Designing a minibinder against a Streptomyces SCP domain-containing protein

Target sequence: MTSNDLLATAAQRHSADMASRDYFSHTSPDGTDPGDRITAAGYRWSTYGENIAKGQRTPADVMKSWMDSPGHRANILNCSFKEMGIGKQDSGGGPVWTQKFGAR

Starting binder, a helical protein of 92 residues: MSLEELFLKFMEVAQEAYKVLKSAISEEEAKKIINQFINEFFSVQPGGPSAKKIFKFLEKIKKKYNFTDDQIEKLAEFRFLMKEIWIELVKQ

Here is the predicted structure of the unmutated complex.
């Protein structure tokens, strides 16, 4: 698995949007989903996934929390994803994290 | 180390350990054990993961699932990478 700048851009945009509009969801208030966001960033995908977290202060806390959750863990263990990007946005309620996965 | 590089190294360790587990046990059990492996070894407490706890955990699963010595050794080797990742993670 390798990093991808378009996935990282989409991840950072989603973290920033969740922080600025005060929501926590894979789907934005406008109805935009994770696939729409990576497409808008220019990423052409055959498959995608997304993990989000809010409030964890360190990457260690985030990784542990995602591995404790079956849905988030499934994305991390899915070898069909070839590329990843990460985003982090500080906010008043703690950092907001987005992990984007994809394959072309 | 960048944040992305750190998460990528975690992803590689998790996926490679999971492959070793799947070679010996069901996918459902492998998912449980990889989570237990990660939870035992990622600590936000001072000192981080313990070799003693790691080897105790590996002895338990070897007895329960009849892993070979080679498979247990491969799983034990991940403790070095996980400790390296843990050290970098707590710096963030």
């Amino acid at each position: 698995m390798t990093s991808n700048d378009l996935l990282a851009t989409a991840a950072q945009r989603h973290s920033a949007d969740m922080a600025s509009r005060d929501y926590f969801s894979h789907t934005s208030p406008d109805g935009t989903d994770p696939g729409d966001r990576i497409t808008a960033a220019g990423y052409r995908w055959s498959t995608y996934g997304e993990n989000i977290a809010k409030g964890q202060r360190t990457p260690a806390d985030v990784m542990k929390s995602w591995m404790d959750s079956p849905g988030h863990r499934a994305n991390i263990l899915n070898c069909s994803f070839k590329e990843m990007g990460i985003g982090k946005q500080d906010s008043g309620g703690g950092p907001v994290w987005t992990q984007k996965f994809g394959a072309r | 180390m960048s944040l992305e590089e750190l998460f990528l190294k975690f992803m590689e360790v998790a996926q490679e350990a999971y492959k070793v587990l799947k070679s010996a046990i069901s996918e459902e059990e492998a998912k449980k054990i990889i989570n237990q492996f990660i939870n035992e070894f990622f600590s936000v407490q001072p000192g981080g993961p313990s070799a003693k706890k790691i080897f105790k955990f590996l002895e338990k699963i070897k007895k329960k699932y009849n892993f070979t010595d080679d498979q247990i050794e491969k799983l034990a080797e991940f403790r070095f990478l996980m400790k390296e990742i843990w050290i970098e993670l707590v710096k963030q």

The site centres on a nonpolar patch formed by the target's helix residues P59, M63, W66, M67, I76 and L77 and strand residues M84, I86, W97 and F101. Around it lie the target's N-terminal M1, T2 and S3, a loop carrying N78 and C79, and the charged K64, D68 and R73. The binder starts with helix 1 across the patch and additional contacts from helices 2 and 4. However believable they seem, all structures and binding effects here are computed, not measured.

Step 1. Binder L8, in helix 1, rests on target M1, T2, S3 and M84, while L89, in helix 4, meets target P59, A60 and M63. What do L8Y and L89I do together? Result: The pair underperforms in silico. Y8 hydrogen-bonds to the M1 backbone but leaves S3 and M84, and I89 keeps only A60. Lost packing at either position could be responsible.

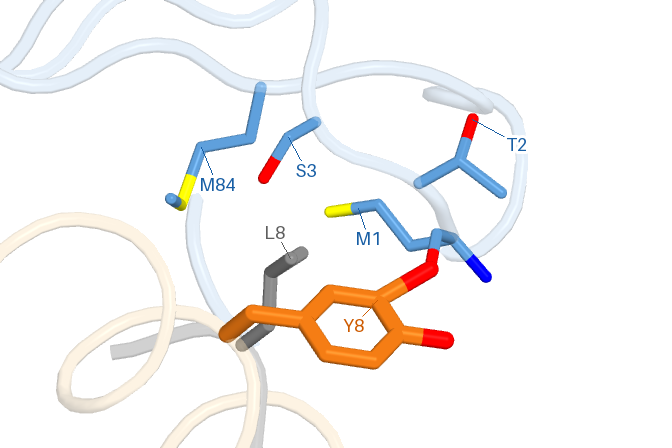
L8Y beside target M1, T2, S3 and M84, with the old side chain gray, the new one orange and target residues blue. Only one of the repeated predictions is pictured each time, with dashes for its possible hydrogen bonds; a bond that most other predictions lack is treated as absent in the text.

Step 2. In binder helix 1, F7 lies against target P59, V62, M63, W66, M84, I86 and W97, L8 against the target's N-terminus and M84, and Y18 against target L77. How does the design fare with F7M, L8V and Y18K? Result: Predicted binding is weaker. M7 touches only M63 and I86, V8 keeps the leucine's partners, and K18 trades packing on L77 for a hydrogen bond to its backbone. This step cannot apportion the blame.

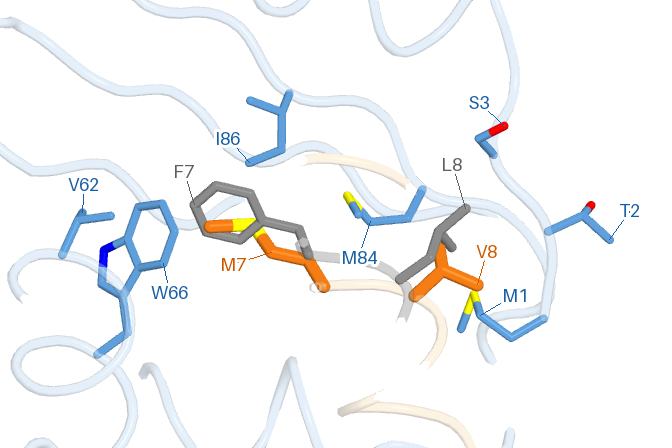
F7M and L8V near target M1, T2, S3, V62, W66, M84 and I86.

Step 3. At the start of helix 1, binder L3 contacts target P59, I86 and W97, and E4 leans on I86. What follows from L3Q with E4R? Result: The predicted loss is large, and the binder cannot be placed reliably, so its new contacts are unknown. Putting an amide on a nonpolar patch may be costly, as may the charge reversal.

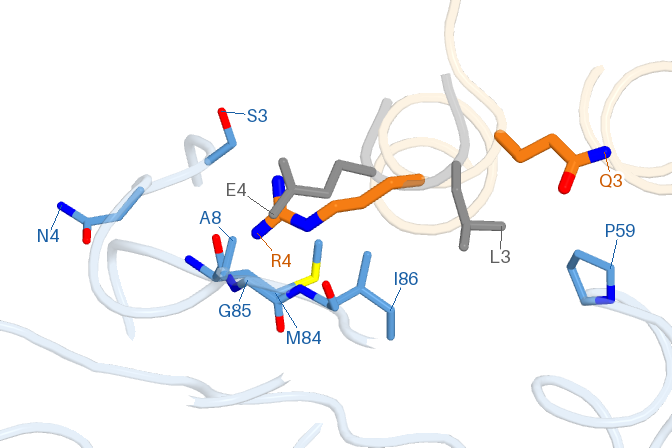
L3Q and E4R, overlaid on the earlier design's pose, near target S3, P59, M84 and I86.

Step 4. Binder L8 covers target M1, T2, S3 and M84. What happens with L8V alone? Result: The prediction is essentially unchanged, and the starting design stays. V8 loses M84, but binder M11 now reaches it, which may compensate. This shifts suspicion for step 2 toward the other substitutions.

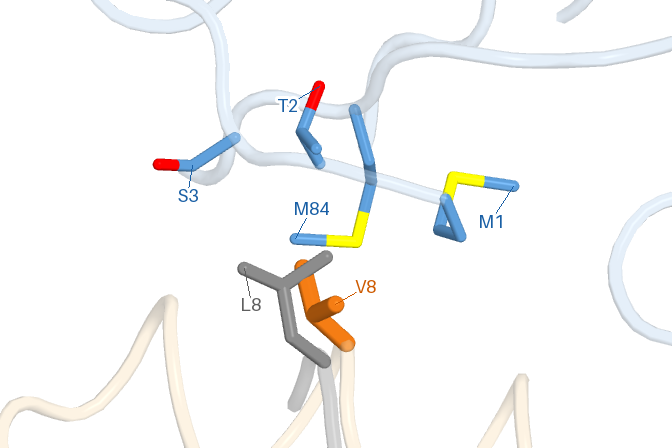
L8V with target M1, T2, S3 and M84.

Step 5. Binder L6, in helix 1, touches target P59, and neighbouring F7 spans the patch around target M63, W66 and I86. What is the effect of L6F with F7N? Result: This variant comes out behind in the prediction. F6 extends to target A60 and M63. N7 hydrogen-bonds to target Q99 but retains only M84 and I86 of the ring's partners. A polar group may be a poor exchange here, though F6 could also contribute.

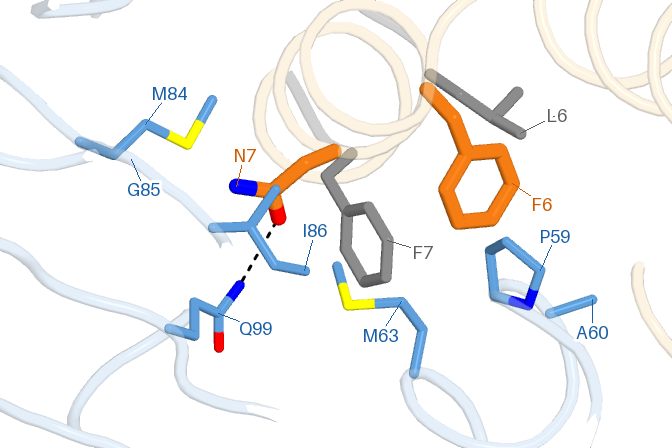
L6F and F7N among target P59, A60, M63, M84, I86 and Q99.

Step 6. Binder F7 occupies that same patch, and L89 sits on target P59, A60 and M63. What comes of shrinking both, with F7V and L89A? Result: Predicted binding holds about level, and neither substitution is kept. V7 still meets M63, M84 and I86, and A89 meets P59 and A60. Smaller nonpolar side chains apparently suffice, at least in this combination.

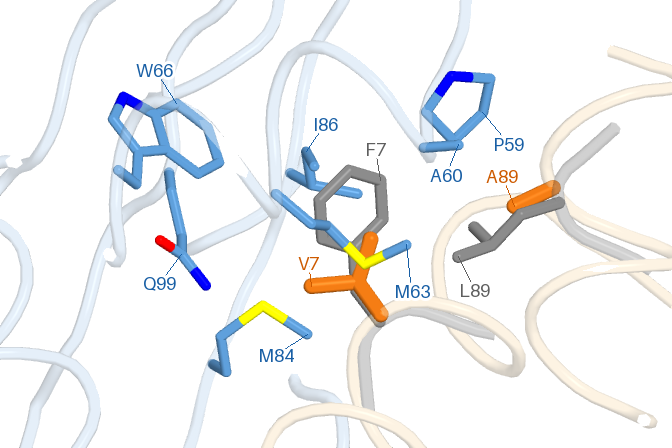
F7V and L89A near target P59, A60, M63, M84 and I86.

Step 7. Binder L8 lies on the target's N-terminus and M84, while A14, further along helix 1, only grazes target I76 and L77. How do L8E and A14D perform? Result: They are predicted to weaken binding greatly. E8 keeps only M1 and T2, D14 sits loosely by target M67 and L77, and binder F7 loses target W66 and W97. Stripping water from a carboxylate beside nonpolar residues is a plausible cost of either substitution.

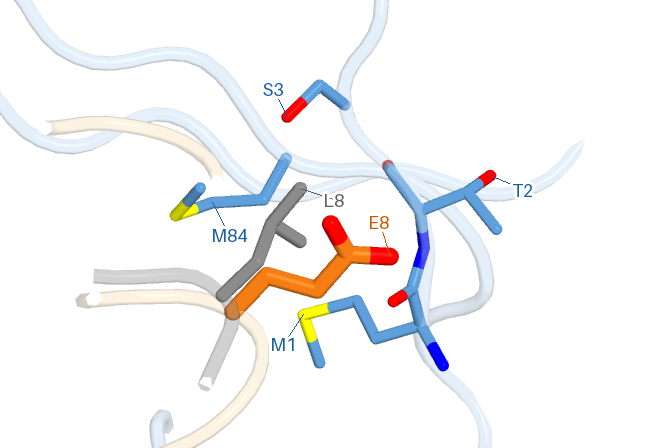
L8E next to target M1, T2, S3 and M84.

Step 8. Binder M11, in helix 1, contacts target M1, I76 and F101. In helix 2, N35 brushes target M67, D68 and R73, and S43 has no lasting contact. What do M11V, N35D and S43A bring? Result: The trio outperforms in silico and becomes the best design so far. V11 holds I76 and F101, D35 forms a salt bridge with R73, and A43 stays clear of the target. The charge pair is an appealing explanation, but no substitution is isolated.

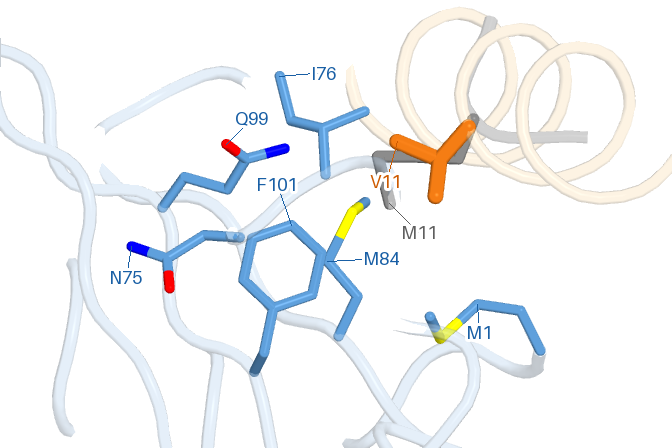
M11V among target M1, I76, M84 and F101.

Step 9. Binder Q15, in helix 1, hydrogen-bonds to the backbone of target I76 and N78 and rests against L77 and C79. How does Q15W compare? Result: Predicted binding is much weaker. W15 adds packing on target M1, N78 and F81 and keeps the I76 bond, but the N78 bond disappears. Extra surface apparently cannot replace the amide's fit to this backbone.

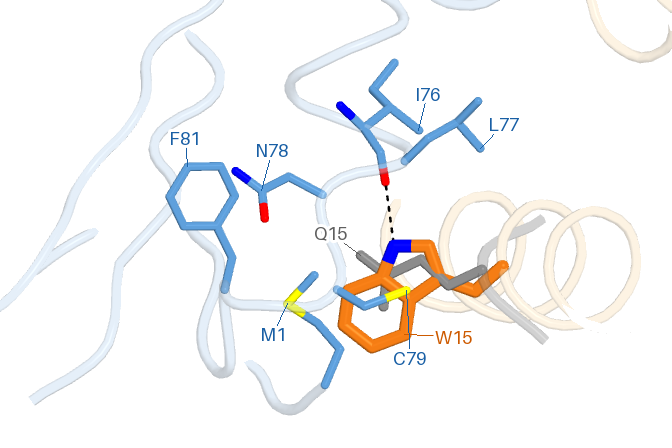
Q15W against target M1, I76, L77, N78, C79 and F81.

Step 10. Binder A14 is in faint contact with target L77, as F42, in helix 2, is with target K64. What do A14Q and F42L change? Result: The pair brings a predicted loss. Q14 reaches target M67, binder F10 loses that residue, and L42 makes no stable contact. Crowding at position 14 or the missing ring at 42 could explain it.

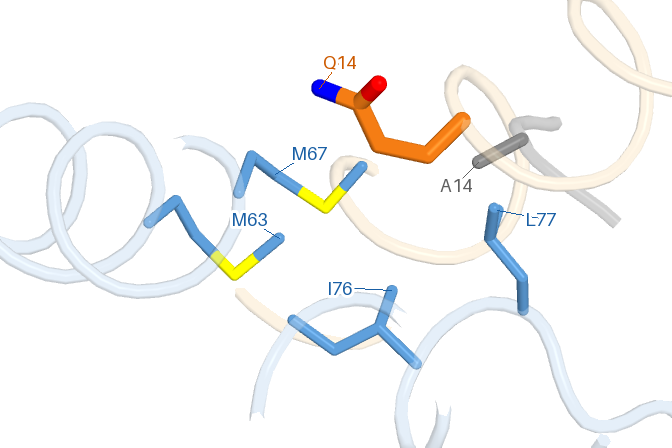
A14Q near target M63, M67, I76 and L77.

Step 11. Binder L8 still meets target M1, T2, S3 and M84. What does L8Y do by itself? Result: It underperforms the best design so far in silico. Y8 gives up M1, which binder V11 picks up. That small shift explains little, but with step 1 the result suggests that a bulky ring fits poorly here.

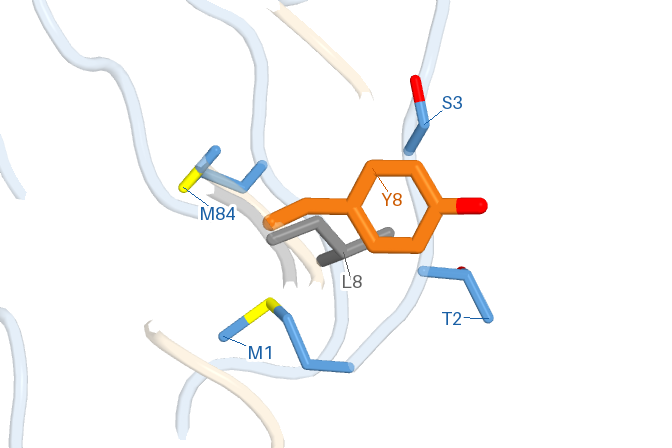
L8Y alongside target M1, T2, S3 and M84.

Step 12. Binder Q15 bonds to the target backbone at I76 and N78. How does the similarly shaped glutamate of Q15E fare? Result: It falls far behind in the prediction. E15 still lies on target L77 and C79, but both hydrogen bonds vanish. Glutamine can donate hydrogen bonds to backbone carbonyls and charged glutamate cannot, which is the likely reason.

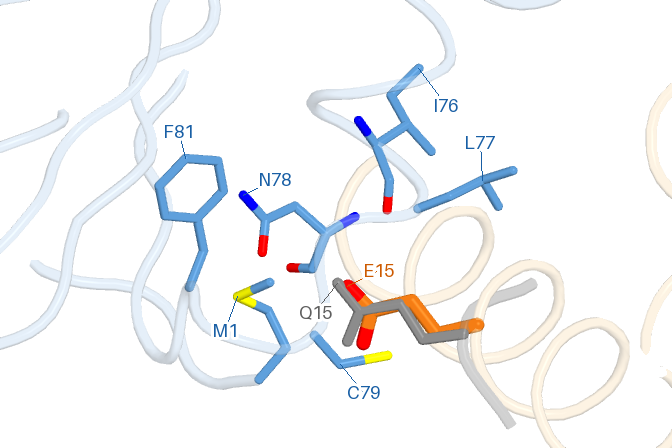
Q15E by target I76, L77, N78 and C79.

Step 13. Binder E12, in helix 1, touches target M1, and I34, in helix 2, hardly reaches target R73 and L77. What results from E12D with I34M? Result: Predicted binding is stronger, and both are carried forward. D12 hydrogen-bonds to the M1 backbone, M34 settles onto L77, and binder F42 gains target M67. The shorter acid may be better aligned, or the methionine's reach may help, or both.

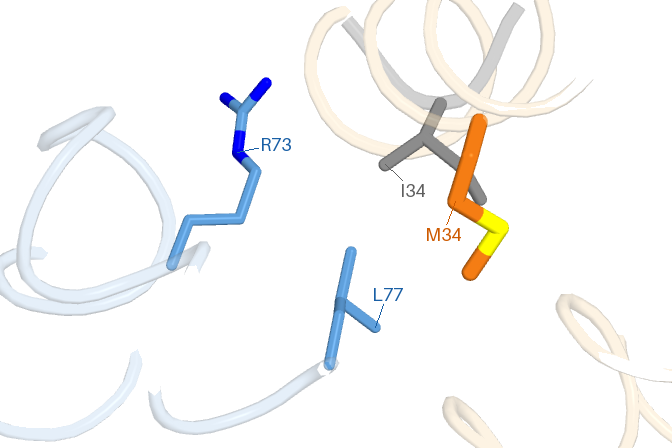
I34M beside target R73 and L77.

Step 14. Binder L8 remains on target M1, T2, S3 and M84. What about L8Q? Result: The prediction barely moves, so leucine stays. Q8 loses S3 but keeps the rest and hydrogen-bonds to the M1 backbone. This position seems able to accept a neutral polar group.

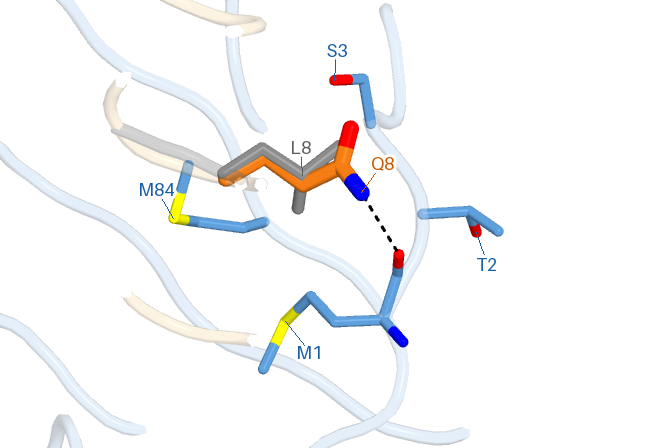
L8Q facing target M1, T2, S3 and M84.

Step 15. Binder F7 now contacts target P59, M63, I86 and W97, and F42 covers target K64 and M67. Where do F7L and F42L leave the design? Result: They are predicted to weaken binding. L7 keeps only M63 and I86, and L42 again has no lasting partner. Since valine is tolerated at position 7 in step 6, suspicion leans toward F42L, without proof.

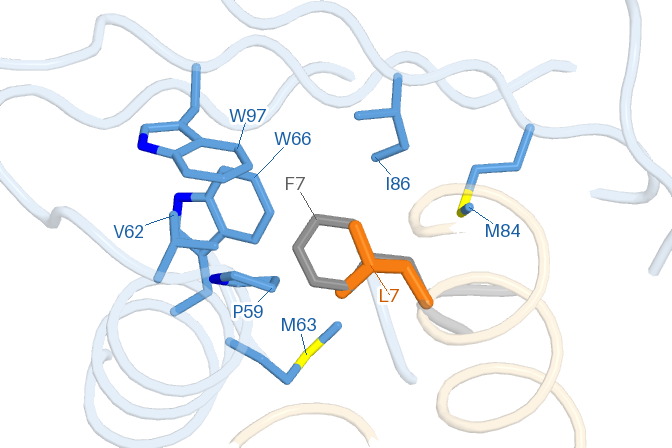
F7L near target P59, M63, W66, I86 and W97.

Step 16. Binder A14 just skims target L77. What does A14K do? Result: The lysine comes out behind in the prediction. K14 reaches target M67, while binder F42 loses it. Every larger, polar replacement here accompanies a predicted loss, so this spot probably suits a small nonpolar residue.

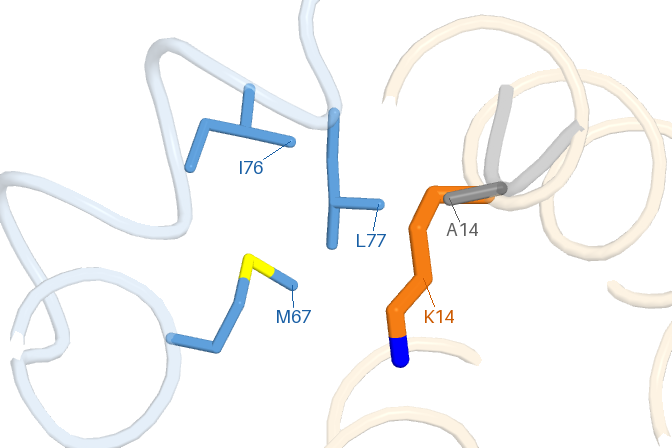
A14K near target M67, I76 and L77.

Step 17. Binder F7 sits on target P59, M63, I86 and W97. What happens with F7M alone? Result: This is a predicted gain, and it joins the best design so far. M7 keeps P59, M63 and I86 and swaps W97 for W66, perhaps because a flexible chain follows the surface better than a ring. With step 4, this points to Y18K as the liability in step 2, although the surrounding binder has changed since.

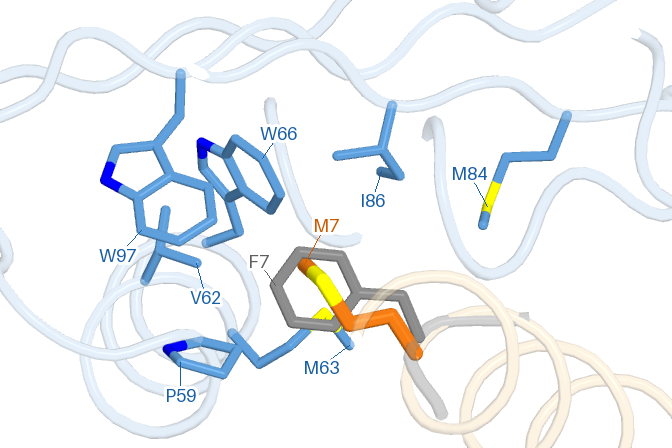
F7M among target P59, M63, W66, I86 and W97.

Step 18. Binder F42 lies over target K64 and M67. What is the effect of adding a hydroxyl, with F42Y? Result: Predicted binding drops sharply. Y42 keeps K64 but loses M67, and binder I38 and N39 both lose target R73. The hydroxyl may disturb how helix 2 seats.

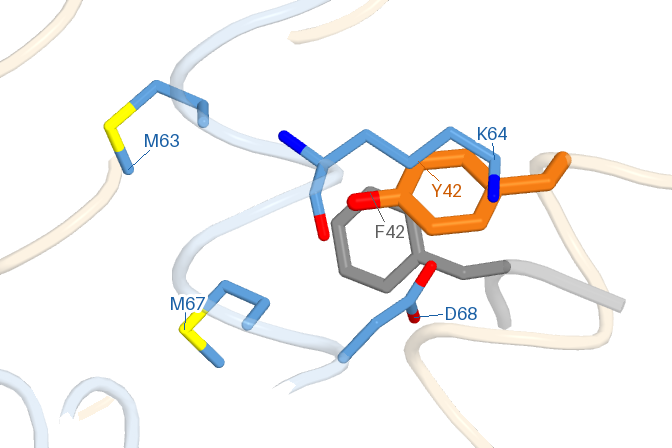
F42Y near target M63, K64, M67 and D68.

Step 19. Binder I38, in helix 2, contacts target M67 and R73. How does its isomer do, in I38L? Result: The two are about even in the prediction, and isoleucine stays. L38 keeps both partners and adds target L77, so either nonpolar shape seems to serve.

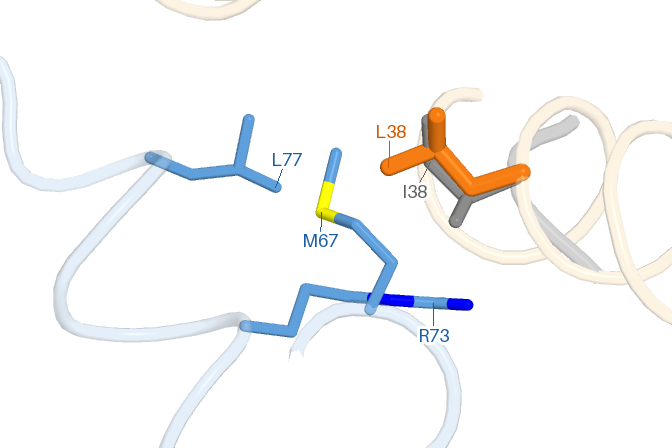
I38L with target M67, R73 and L77.

The best design overall is that of step 17, carrying F7M, M11V, E12D, I34M, N35D and S43A. It far outperforms the start in silico, and its interface is modelled with confidence.

Final sequence: MSLEELMLKFVDVAQEAYKVLKSAISEEEAKKIMDQFINEFFAVQPGGPSAKKIFKFLEKIKKKYNFTDDQIEKLAEFRFLMKEIWIELVKQ

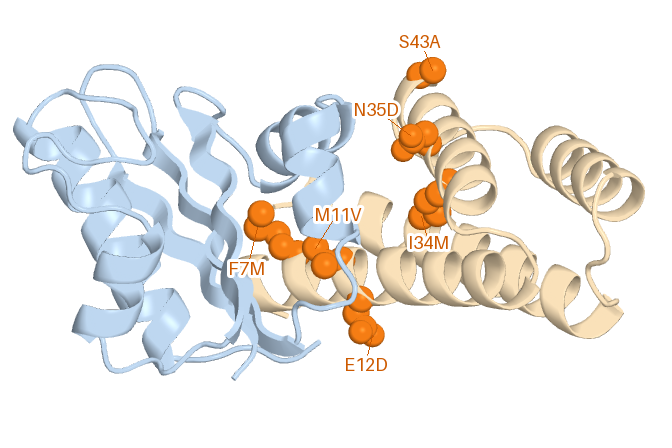
The final complex, with the target pale blue, the binder pale orange and side chains that differ from the start as orange spheres.

For this target, the predictions favor nonpolar packing along binder helix 1, edged by well-placed polar groups. Position 7 does best with methionine against target P59, M63, W66 and I86, alongside L3, F10, V11 and Y18. Position 15 wants glutamine, bonding to the target backbone at I76 and N78. Position 8 accepts leucine, valine or glutamine, and position 14 is best left as alanine.

In helix 2, the predictions favor phenylalanine at 42 over target K64 and M67, with isoleucine or leucine at 38. Binder D35 paired with target R73, M34 on target L77 and, in helix 1, D12 at the target's M1 backbone all arrive in groups with predicted gains, so their individual worth is uncertain. From helix 4, W86 and L89 add packing around target A60.

The predictions argue against tryptophan or glutamate at binder position 15, tyrosine at 8 or 42, and large polar residues at 14. They also disfavor L3Q with E4R and, less directly, N7, E8, K18 and L42 in the binder.